The target is the cytochrome bc1 complex Rieske iron-sulfur subunit from Streptomycetaceae.

Target sequence: MDGGIAAVAIGGAGLLTGSLTNTFGRDKNAKPGQSAAPAPTGPSGPPASVAAASVPVGGSAQVKDPATGDAVYIVQPKAGQYCAFSSVCTHSGCAVDAPKNGQMYCPCHGSRFDAATGAVVNGPATKPLPKYGVTKDGDRLNLGPLQS

Starting minibinder sequence: PSVEYEYYRYVEQYWYNYYYGIYPLERRAKRASGEERRRIEAEIARLAAENELLVARIAELKRELKRLHA

Predicted starting complex, target first:
């Protein structure tokens, strides 16, 4: 299950080929002043991020996976080591509680997950919580892609 | 292709558009001006619109998965 996860080289380039390559309309002048802001007030995906200070060692903060709407816990189990786990219990899809005493508890059927690894500590869940990458950019922690 | 397969495929596409498209383009737009900035912002808007469609699709598939496993 681990070795084949397409965390992979999603073949990256060019899903929207020609994205920034249109040079025909390029204006040689850098003129300011567009009211043509195509973006709505919320970009469809501001980075799911928190201040790094809000996640001390042994602490956690919650963000949202912008693709799925699921709550995600960002944790720092060891100094300088950040990771993130979906709150969606792998047994029945209930939301697990925020990390406490090194574990995430699912109140629906009592599953427990390790807050540092997402691994099952107690069933009935049998699969670990999905894990996300975390990137530190200055004083911010940004949620990265779903890994497993 | 199963509902589960399609679900994860769309989630992957969303994250691809976001992580390799929108996010770096937003950083570039902060340093750009004039026509170049407008073009970058238009591309961001295009990717954002695609991702809005993916979110709707992901939500549908998520509900279907829930029904199949209820």
């Amino acid at each position: 299950m681990d070795g084949g996860i397409a965390a992979v080289a999603i073949g990256g380039a060019g899903l929207l080929t020609g994205s920034l390559t249109n040079t025909f309309g390029r204006d040689k002048n850098a003129k300011p002043g567009q009211s043509a802001a195509p973006a709505p007030t919320g970009p469809s995906g501001p980075p799911a991020s928190v201040a790094a200070a809000s996640v001390p060692v042994g602490g956690s903060a919650q963000v949202k996976d912008p693709a799925t709407g699921d709550a995600v816990y960002i944790v720092q189990p060891k100094a300088g080591q950040y990771c993130a786990f979906s709150s969606v219990c792998t047994h029945s899809g209930c939301a697990v509680d925020a990390p406490k005493n090194g574990q995430m508890y699912c109140p629906c059927h009592g599953s427990r997950f390790d807050a540092a690894t997402g691994a099952v500590v107690n069933g009935p869940a049998t699969k670990p919580l999905p894990k996300y990458g975390v990137t530190k950019d200055g004083d911010r922690l940004n949620l990265g892609p779903l890994q497993s | 292709p199963s509902v589960e397969y399609e679900y994860y495929r769309y989630v992957e596409q969303y994250w691809y558009n976001y992580y390799y498209g929108i996010y770096p383009l937003e950083r570039r737009a902060k340093r750009a001006s004039g026509e170049e900035r407008r073009r970058i912002e238009a591309e961001i808007a295009r990717l954002a619109a695609e991702n809005e469609l993916l979110v709707a699709r992901i939500a549908e598939l998520k509900r279907e998965l829930k029904r199949l496993h209820a």

All structures and binding outcomes described here are computed predictions rather than measurements.

Problem 1. The starting design is the first template. Its Y18 hydrogen-bonds to the backbone of target G45 and rests against P46 and P47, while its E26 has no stable contact. What do Y18F and E26L do together?

Solution. The pair is expected to reduce affinity and is dropped. The binder can no longer be placed reliably. Phenylalanine lacks tyrosine's hydroxyl, but either mutation could be responsible.

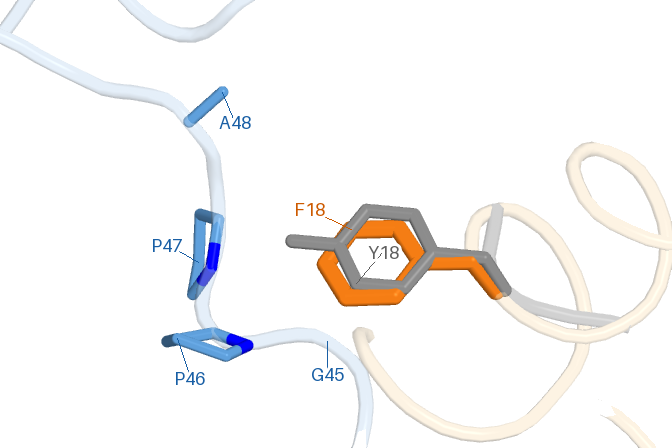
Binder Y18F near target G45, P46 and P47, with the old side chain gray, the new one orange and target residues blue. These views use one predicted model apiece and draw its polar contacts as dashes; some don't hold up in repeat predictions, and the text doesn't count them.

Problem 2. How does Y18H fare alone, replacing the same tyrosine beside target G45, P46 and P47?

Solution. It is predicted to be harmless but no better, so the template stays. In a different pose, H18 lies against target P47. The G45 hydrogen bond therefore seems dispensable.

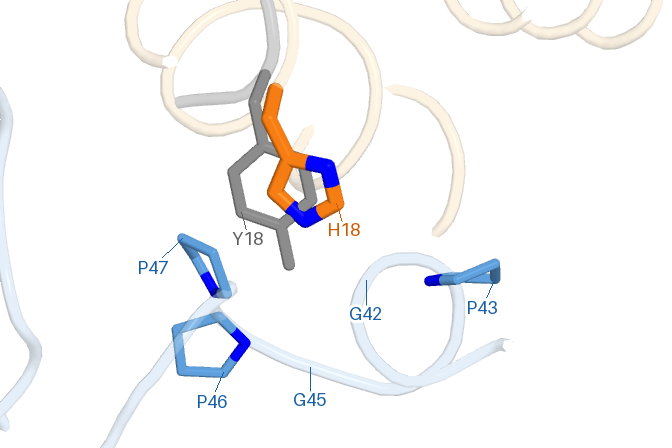
Binder Y18H near target G45, P46 and P47.

Problem 3. Binder W15, on helix 1, nestles among target D65, P66, Y132, L143, G144 and P145. Binder R39, on helix 2, has no lasting contact. What follows from W15I with R39E?

Solution. A large loss of affinity is expected, and the pair is discarded. No dependable pose emerges. Isoleucine may be too small to cover the surface that tryptophan spans, although this trial cannot separate the mutations.

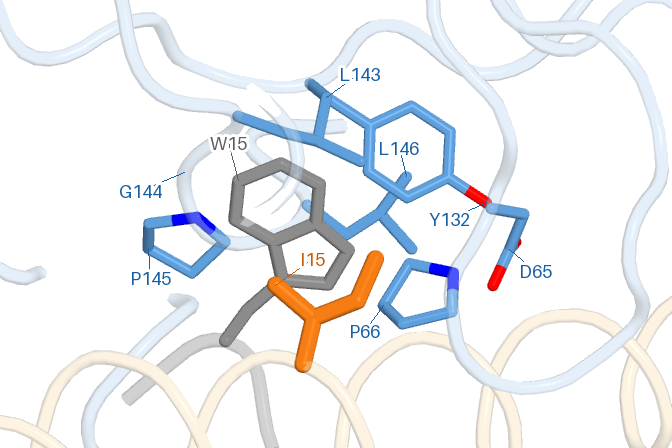
Binder W15I among target D65, P66, Y132 and P145.

Problem 4. Binder Y16, on helix 1, only grazes target I10 and A13. What does Y16R do?

Solution. Predicted affinity is about the same, and the template stands. R16 finds no regular partner, while a shift lets binder Y19 hydrogen-bond to the backbone of target L143. The tyrosine's glancing contacts probably contribute little.

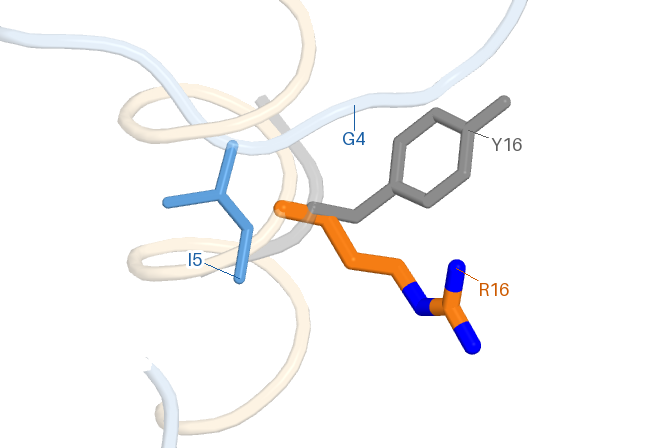
Binder Y16R with target G4 and I5.

Problem 5. Neither Q13 nor R39 of the binder touches the target consistently. What is the effect of Q13F with R39E?

Solution. The pair is predicted to be harmless, though it is not adopted. The pose differs, but neither new residue engages the target. Tolerance of R39E here points to W15I as the likelier cause of the loss in trial 3.

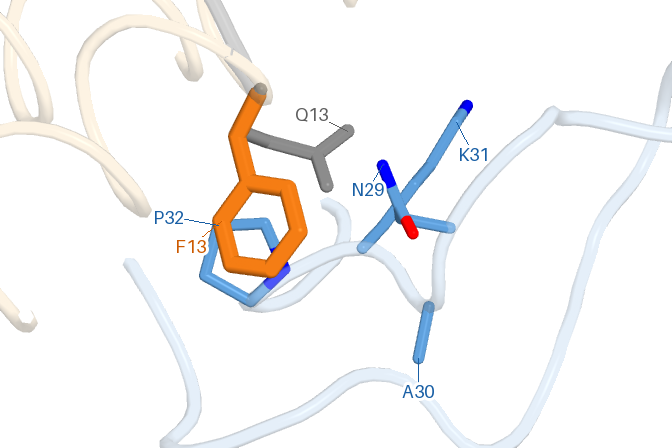
Binder Q13F with target N29, A30, K31 and P32.

Problem 6. What happens when that unengaged helix 1 glutamine is changed alone, by Q13Y?

Solution. Little change in affinity is expected, so the template remains. The binder sits differently, yet Y13 also lacks a stable contact. An aromatic ring apparently has nothing to grip here.

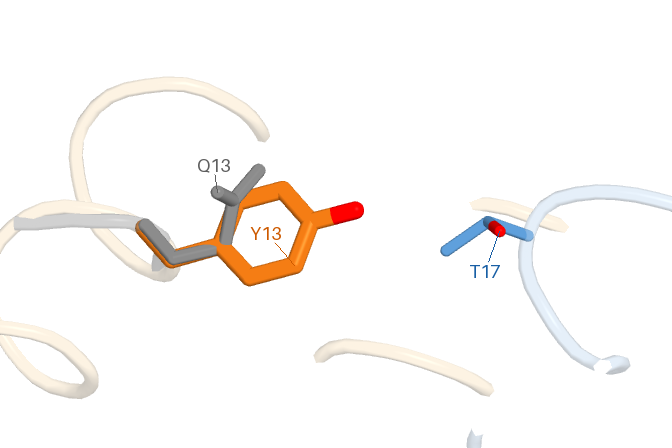
Binder Q13Y with target T17.

Problem 7. Q13Y now comes with W15T, which replaces the binder ring lying against target P66, Y132 and P145. How does the pair fare?

Solution. It is predicted to be harmful and is set aside, with no reliable pose to inspect. Since Q13Y alone is neutral, W15T is the likely cause, perhaps because threonine offers so little nonpolar surface.

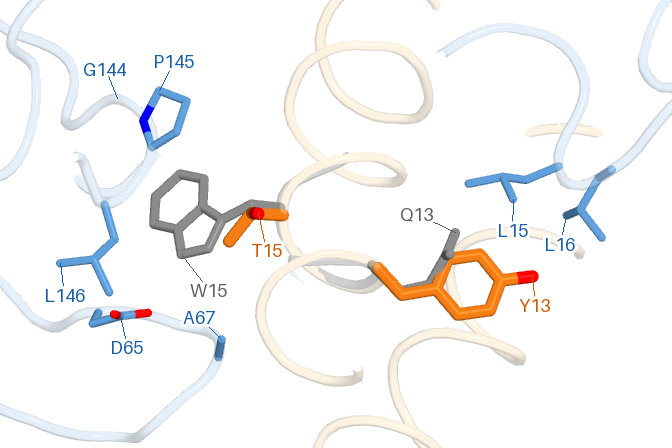
Binder W15T and Q13Y with target L15, L16, D65 and P145.

Problem 8. On binder helix 2, I58 leans on target A67 and T68, while R39 has no steady partner. What do R39H and I58M do?

Solution. Affinity is expected to fall, and neither is kept. The binder's placement becomes uncertain. Flexible methionine may fit this target loop less well than branched isoleucine, but R39H could also contribute.

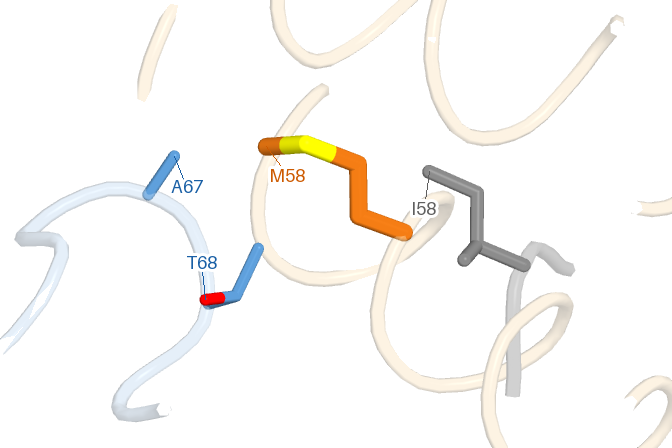
Binder I58M beside target A67 and T68.

Problem 9. Binder E12 touches target I10, and its neighbor Q13 makes no lasting contact. What comes of E12R with Q13E?

Solution. The pair is expected to enhance affinity and becomes the new template. In a different pose, R12 lies against target L146, while E13 stays unengaged. Arginine's long aliphatic stem may suit the leucine, although neither mutation is tested alone.

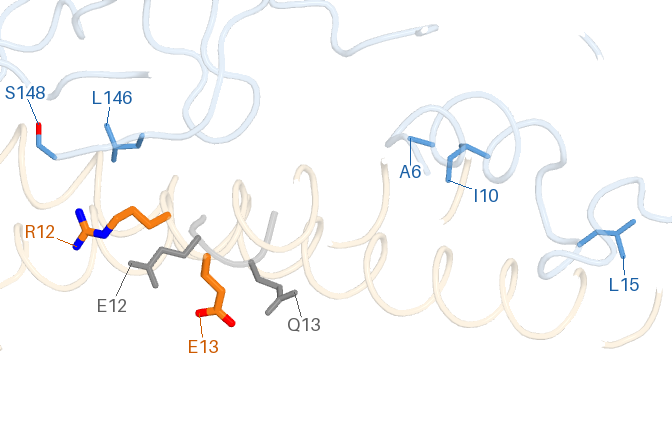
Binder E12R and Q13E with target I10, L146 and S148.

Problem 10. On binder helix 2, K62 forms a salt bridge with target D70 and a hydrogen bond to the T68 backbone. Binder V55 brushes target P66 and A67. What do V55I and K62Y do?

Solution. They are predicted to be very harmful and are rejected. No trustworthy pose results. Tyrosine cannot supply a positive charge to D70, a plausible cause, though added bulk at binder position 55 may matter too.

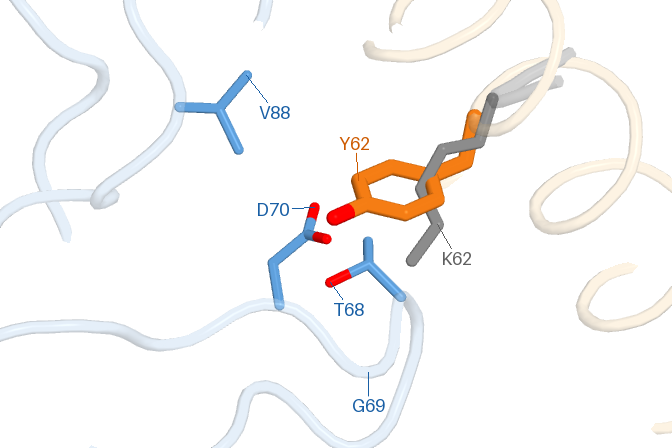
Binder K62Y near target T68, D70 and V88.

Problem 11. K62H replaces the same partner of target T68 and D70, while K30Y changes a helix 1 residue without stable contacts. What is the result?

Solution. A steep drop in affinity is expected, leaving the template unchanged. The binder has no convincing placement. Histidine is shorter than lysine and mostly neutral, so it probably cannot sustain the salt bridge. The role of K30Y is unresolved.

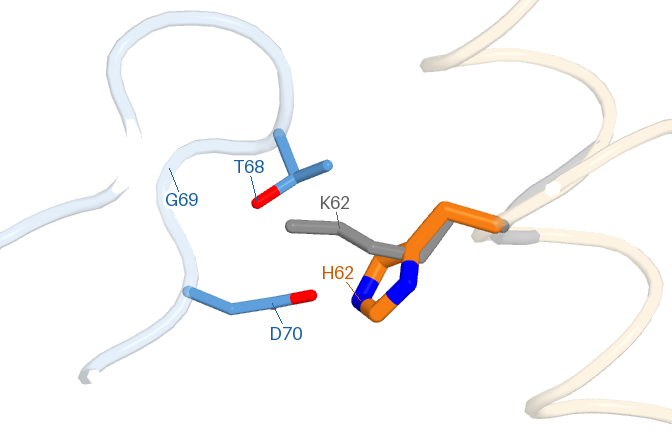
Binder K62H near target T68, G69 and D70.

Problem 12. In the current template, binder Y18 rests on target P46. What does Y18H do in this setting?

Solution. This time it is predicted to be helpful, and it joins the template. H18 only skims target S44 and P47. As the pose shifts, binder Y23 settles on P47 and binder R12 leaves target L146. The smaller ring may let the helix sit better, though the contacts do not clearly explain the gain. Comparison with trial 2 shows that a mutation's effect can depend on the surrounding sequence.

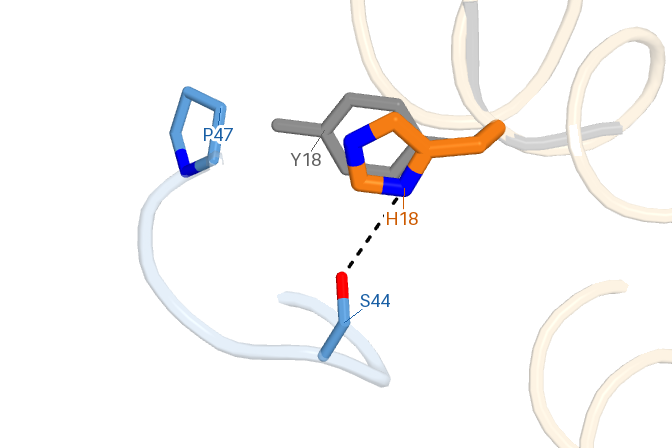
Binder Y18H near target S44 and P47.

Problem 13. On binder helix 2, A48 touches target P43, and K62 still bonds with target T68 and D70. How do A48M and K62E fare?

Solution. They are expected to reduce affinity sharply and are discarded. The pose is unresolved. Glutamate would put a negative charge beside D70, so repulsion is a reasonable explanation, with crowding by methionine another possibility.

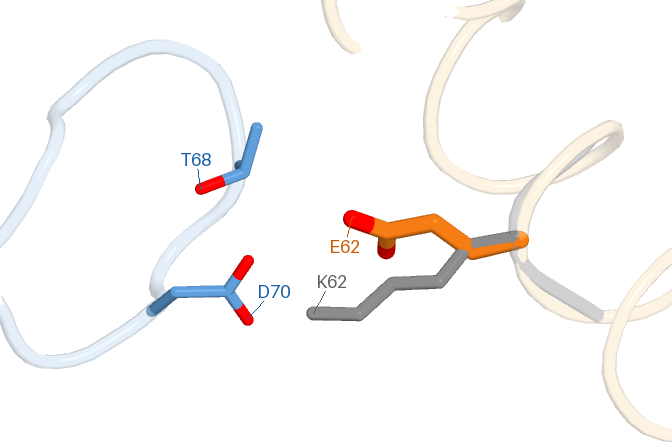
Binder K62E near target T68 and D70.

Problem 14. On binder helix 1, Y7 lightly touches target T68 and D70, while Y10 has no persistent contact. What do Y7F and Y10K do?

Solution. A large gain in affinity is predicted, and both enter the template. F7 fits against target T68 and V88, while K10 remains unengaged. In the shifted pose, binder E4 meets target T90, and binder Y8 contacts and hydrogen-bonds to target S86. Binder K62 loses its hydrogen bond to T68. Removing the hydroxyl may let the ring settle against nonpolar groups, but the credit belongs to the pair.

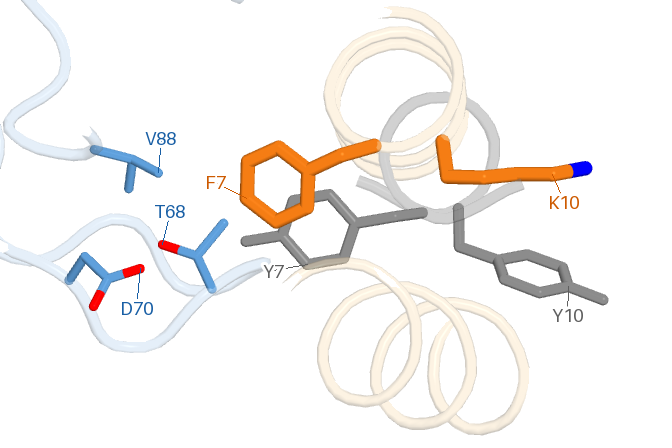
Binder Y7F and Y10K with target T68, D70 and V88.

Problem 15. Binder W15 now hydrogen-bonds to target D65 and also touches P47, P66, Y132 and L143 through P145. What does W15T do alone?

Solution. It is predicted to be very harmful, so W15 stays. T15 keeps target P66 and P145 and hydrogen-bonds to the L146 backbone. The pose shifts, bringing binder Y19 onto target L143, but separating binder Y8 from target S86 and binder I58 from target A67. Tryptophan thus appears both to fill its site and to position distant contacts.

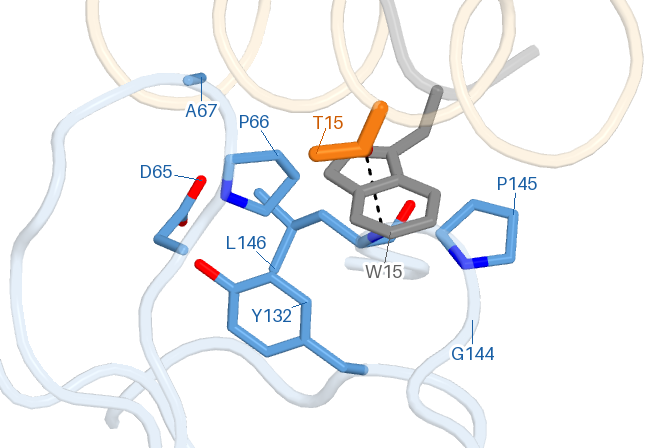
Binder W15T among target D65, P66, P145 and L146.

Problem 16. What if W15K puts lysine into that same site, between target D65, Y132 and P145?

Solution. Affinity is expected to fall greatly, and the mutation is dropped. No credible pose is found. Although lysine could in principle pair with D65, a slender charged chain is probably a poor substitute for a broad ring.

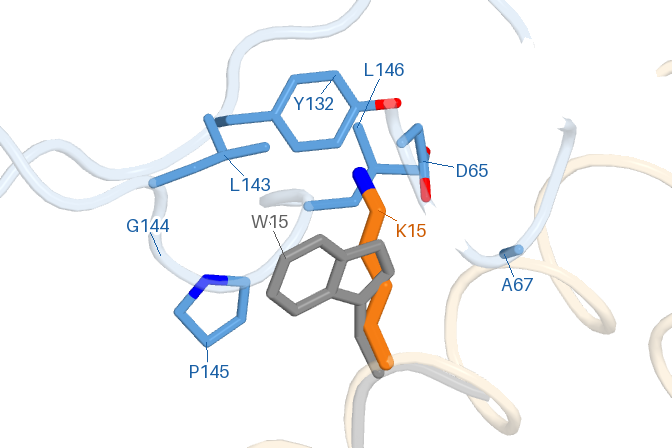
Binder W15K among target D65, Y132, L143 and P145.

Problem 17. Binder Y8 lies against target S86, P130 and L146, hydrogen-bonding to S86 and the V88 backbone. Binder V55 rests on target A67. What follows from Y8R with V55K?

Solution. The pair is predicted to be highly harmful and is not kept. In a different pose, R8 merely grazes target P130, L146 and S148, and K55 brushes target P66 and A67. Losing tyrosine's fit and hydrogen bonds could explain this, as could placing a charge beside A67.

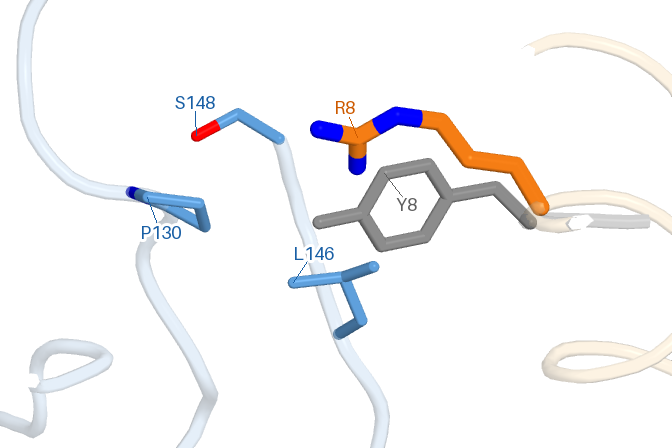
Binder Y8R near target P130, L146 and S148.

Problem 18. Y8R now accompanies K62F, replacing the binder's partners for target S86 and D70, respectively. What happens?

Solution. Much weaker binding is expected, and the template holds. The binder cannot be positioned with confidence. Each helix probably loses a polar anchor, but their shares in the loss are unknown.

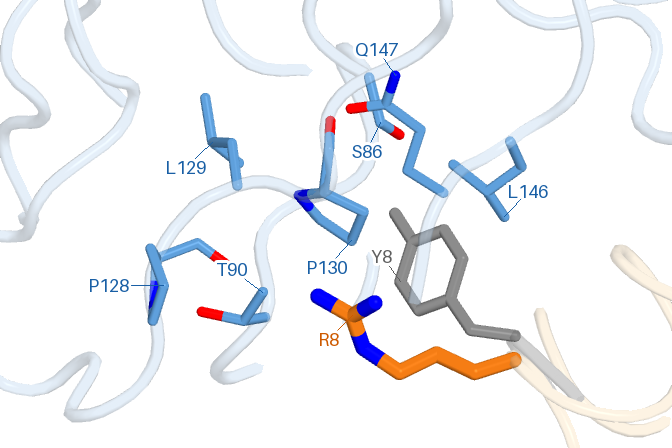
Binder Y8R near target S86, P130 and L146.

Problem 19. W15L puts leucine in place of the binder ring that contacts target D65, P66, Y132 and L143 through P145. How does it fare?

Solution. It is expected to reduce affinity and is not adopted. L15 touches target P66, A67, Y132 and L146. After a shift, binder R12, Y14 and Y19 gain hydrogen bonds to the target backbone at S148, P66 and L143, respectively. However, binder Y8, Y23 and I58 lose their respective contacts with target L146, P46 and A67. Leucine costs less than threonine or lysine on this template, suggesting that nonpolar bulk partly replaces tryptophan.

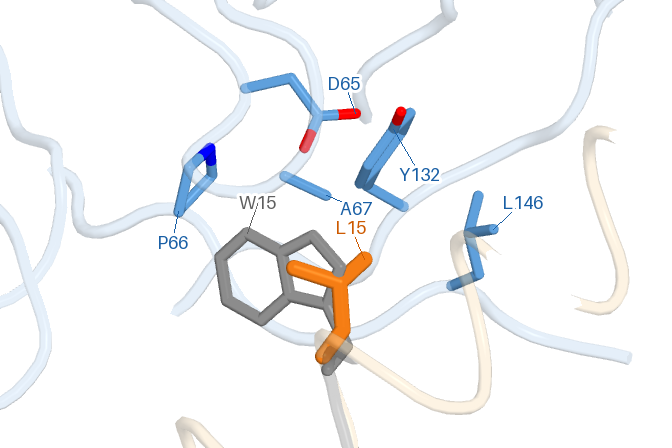
Binder W15L among target P66, A67, Y132 and L146.

The best design overall comes from trial 14. It carries Y7F, Y10K, E12R, Q13E and Y18H, has a confidently modelled interface, and is predicted to bind far better than the start.

Final sequence: PSVEYEFYRKVREYWYNHYYGIYPLERRAKRASGEERRRIEAEIARLAAENELLVARIAELKRELKRLHA

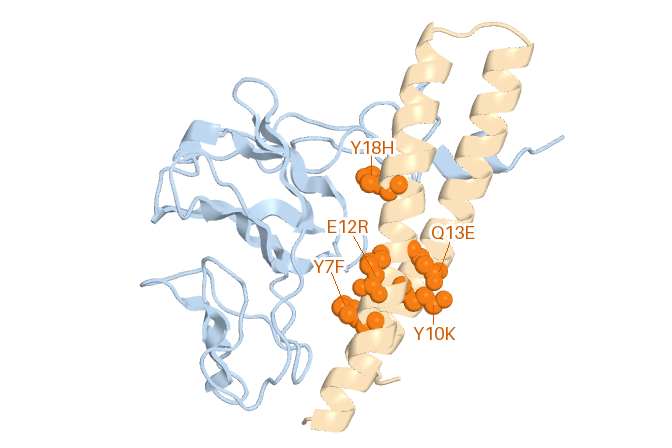
The final complex, with the target pale blue, the binder pale orange and side chains that differ from the start as orange spheres.

The predictions favor an aromatic face on binder helix 1. The clearest requirement is tryptophan at position 15, spanning target P66, Y132 and L143 through P145 while hydrogen-bonding to D65. Binder Y8 offers a ring and hydrogen bonds to the target's S86 and V88 region, and binder F7 covers target T68 and V88, though both are tested only in paired mutations. Binder Y14, Y19, Y20 and Y23 lie against target prolines, and histidine is preferred at position 18 once R12 and E13 are present.

On binder helix 2, the predictions favor branched nonpolar V55 and I58 against target A67, and a positive K62 opposite target D70, again on evidence from pairs. Binder L65, K66 and H69 extend the modelled interface to the target loop from H91 to G93, but remain untested. Binder positions 13 and 16 appear tolerant. The changes to avoid, by these predictions, are smaller or charged residues at binder position 15 and, less certainly, arginine at 8 or loss of the positive charge at 62.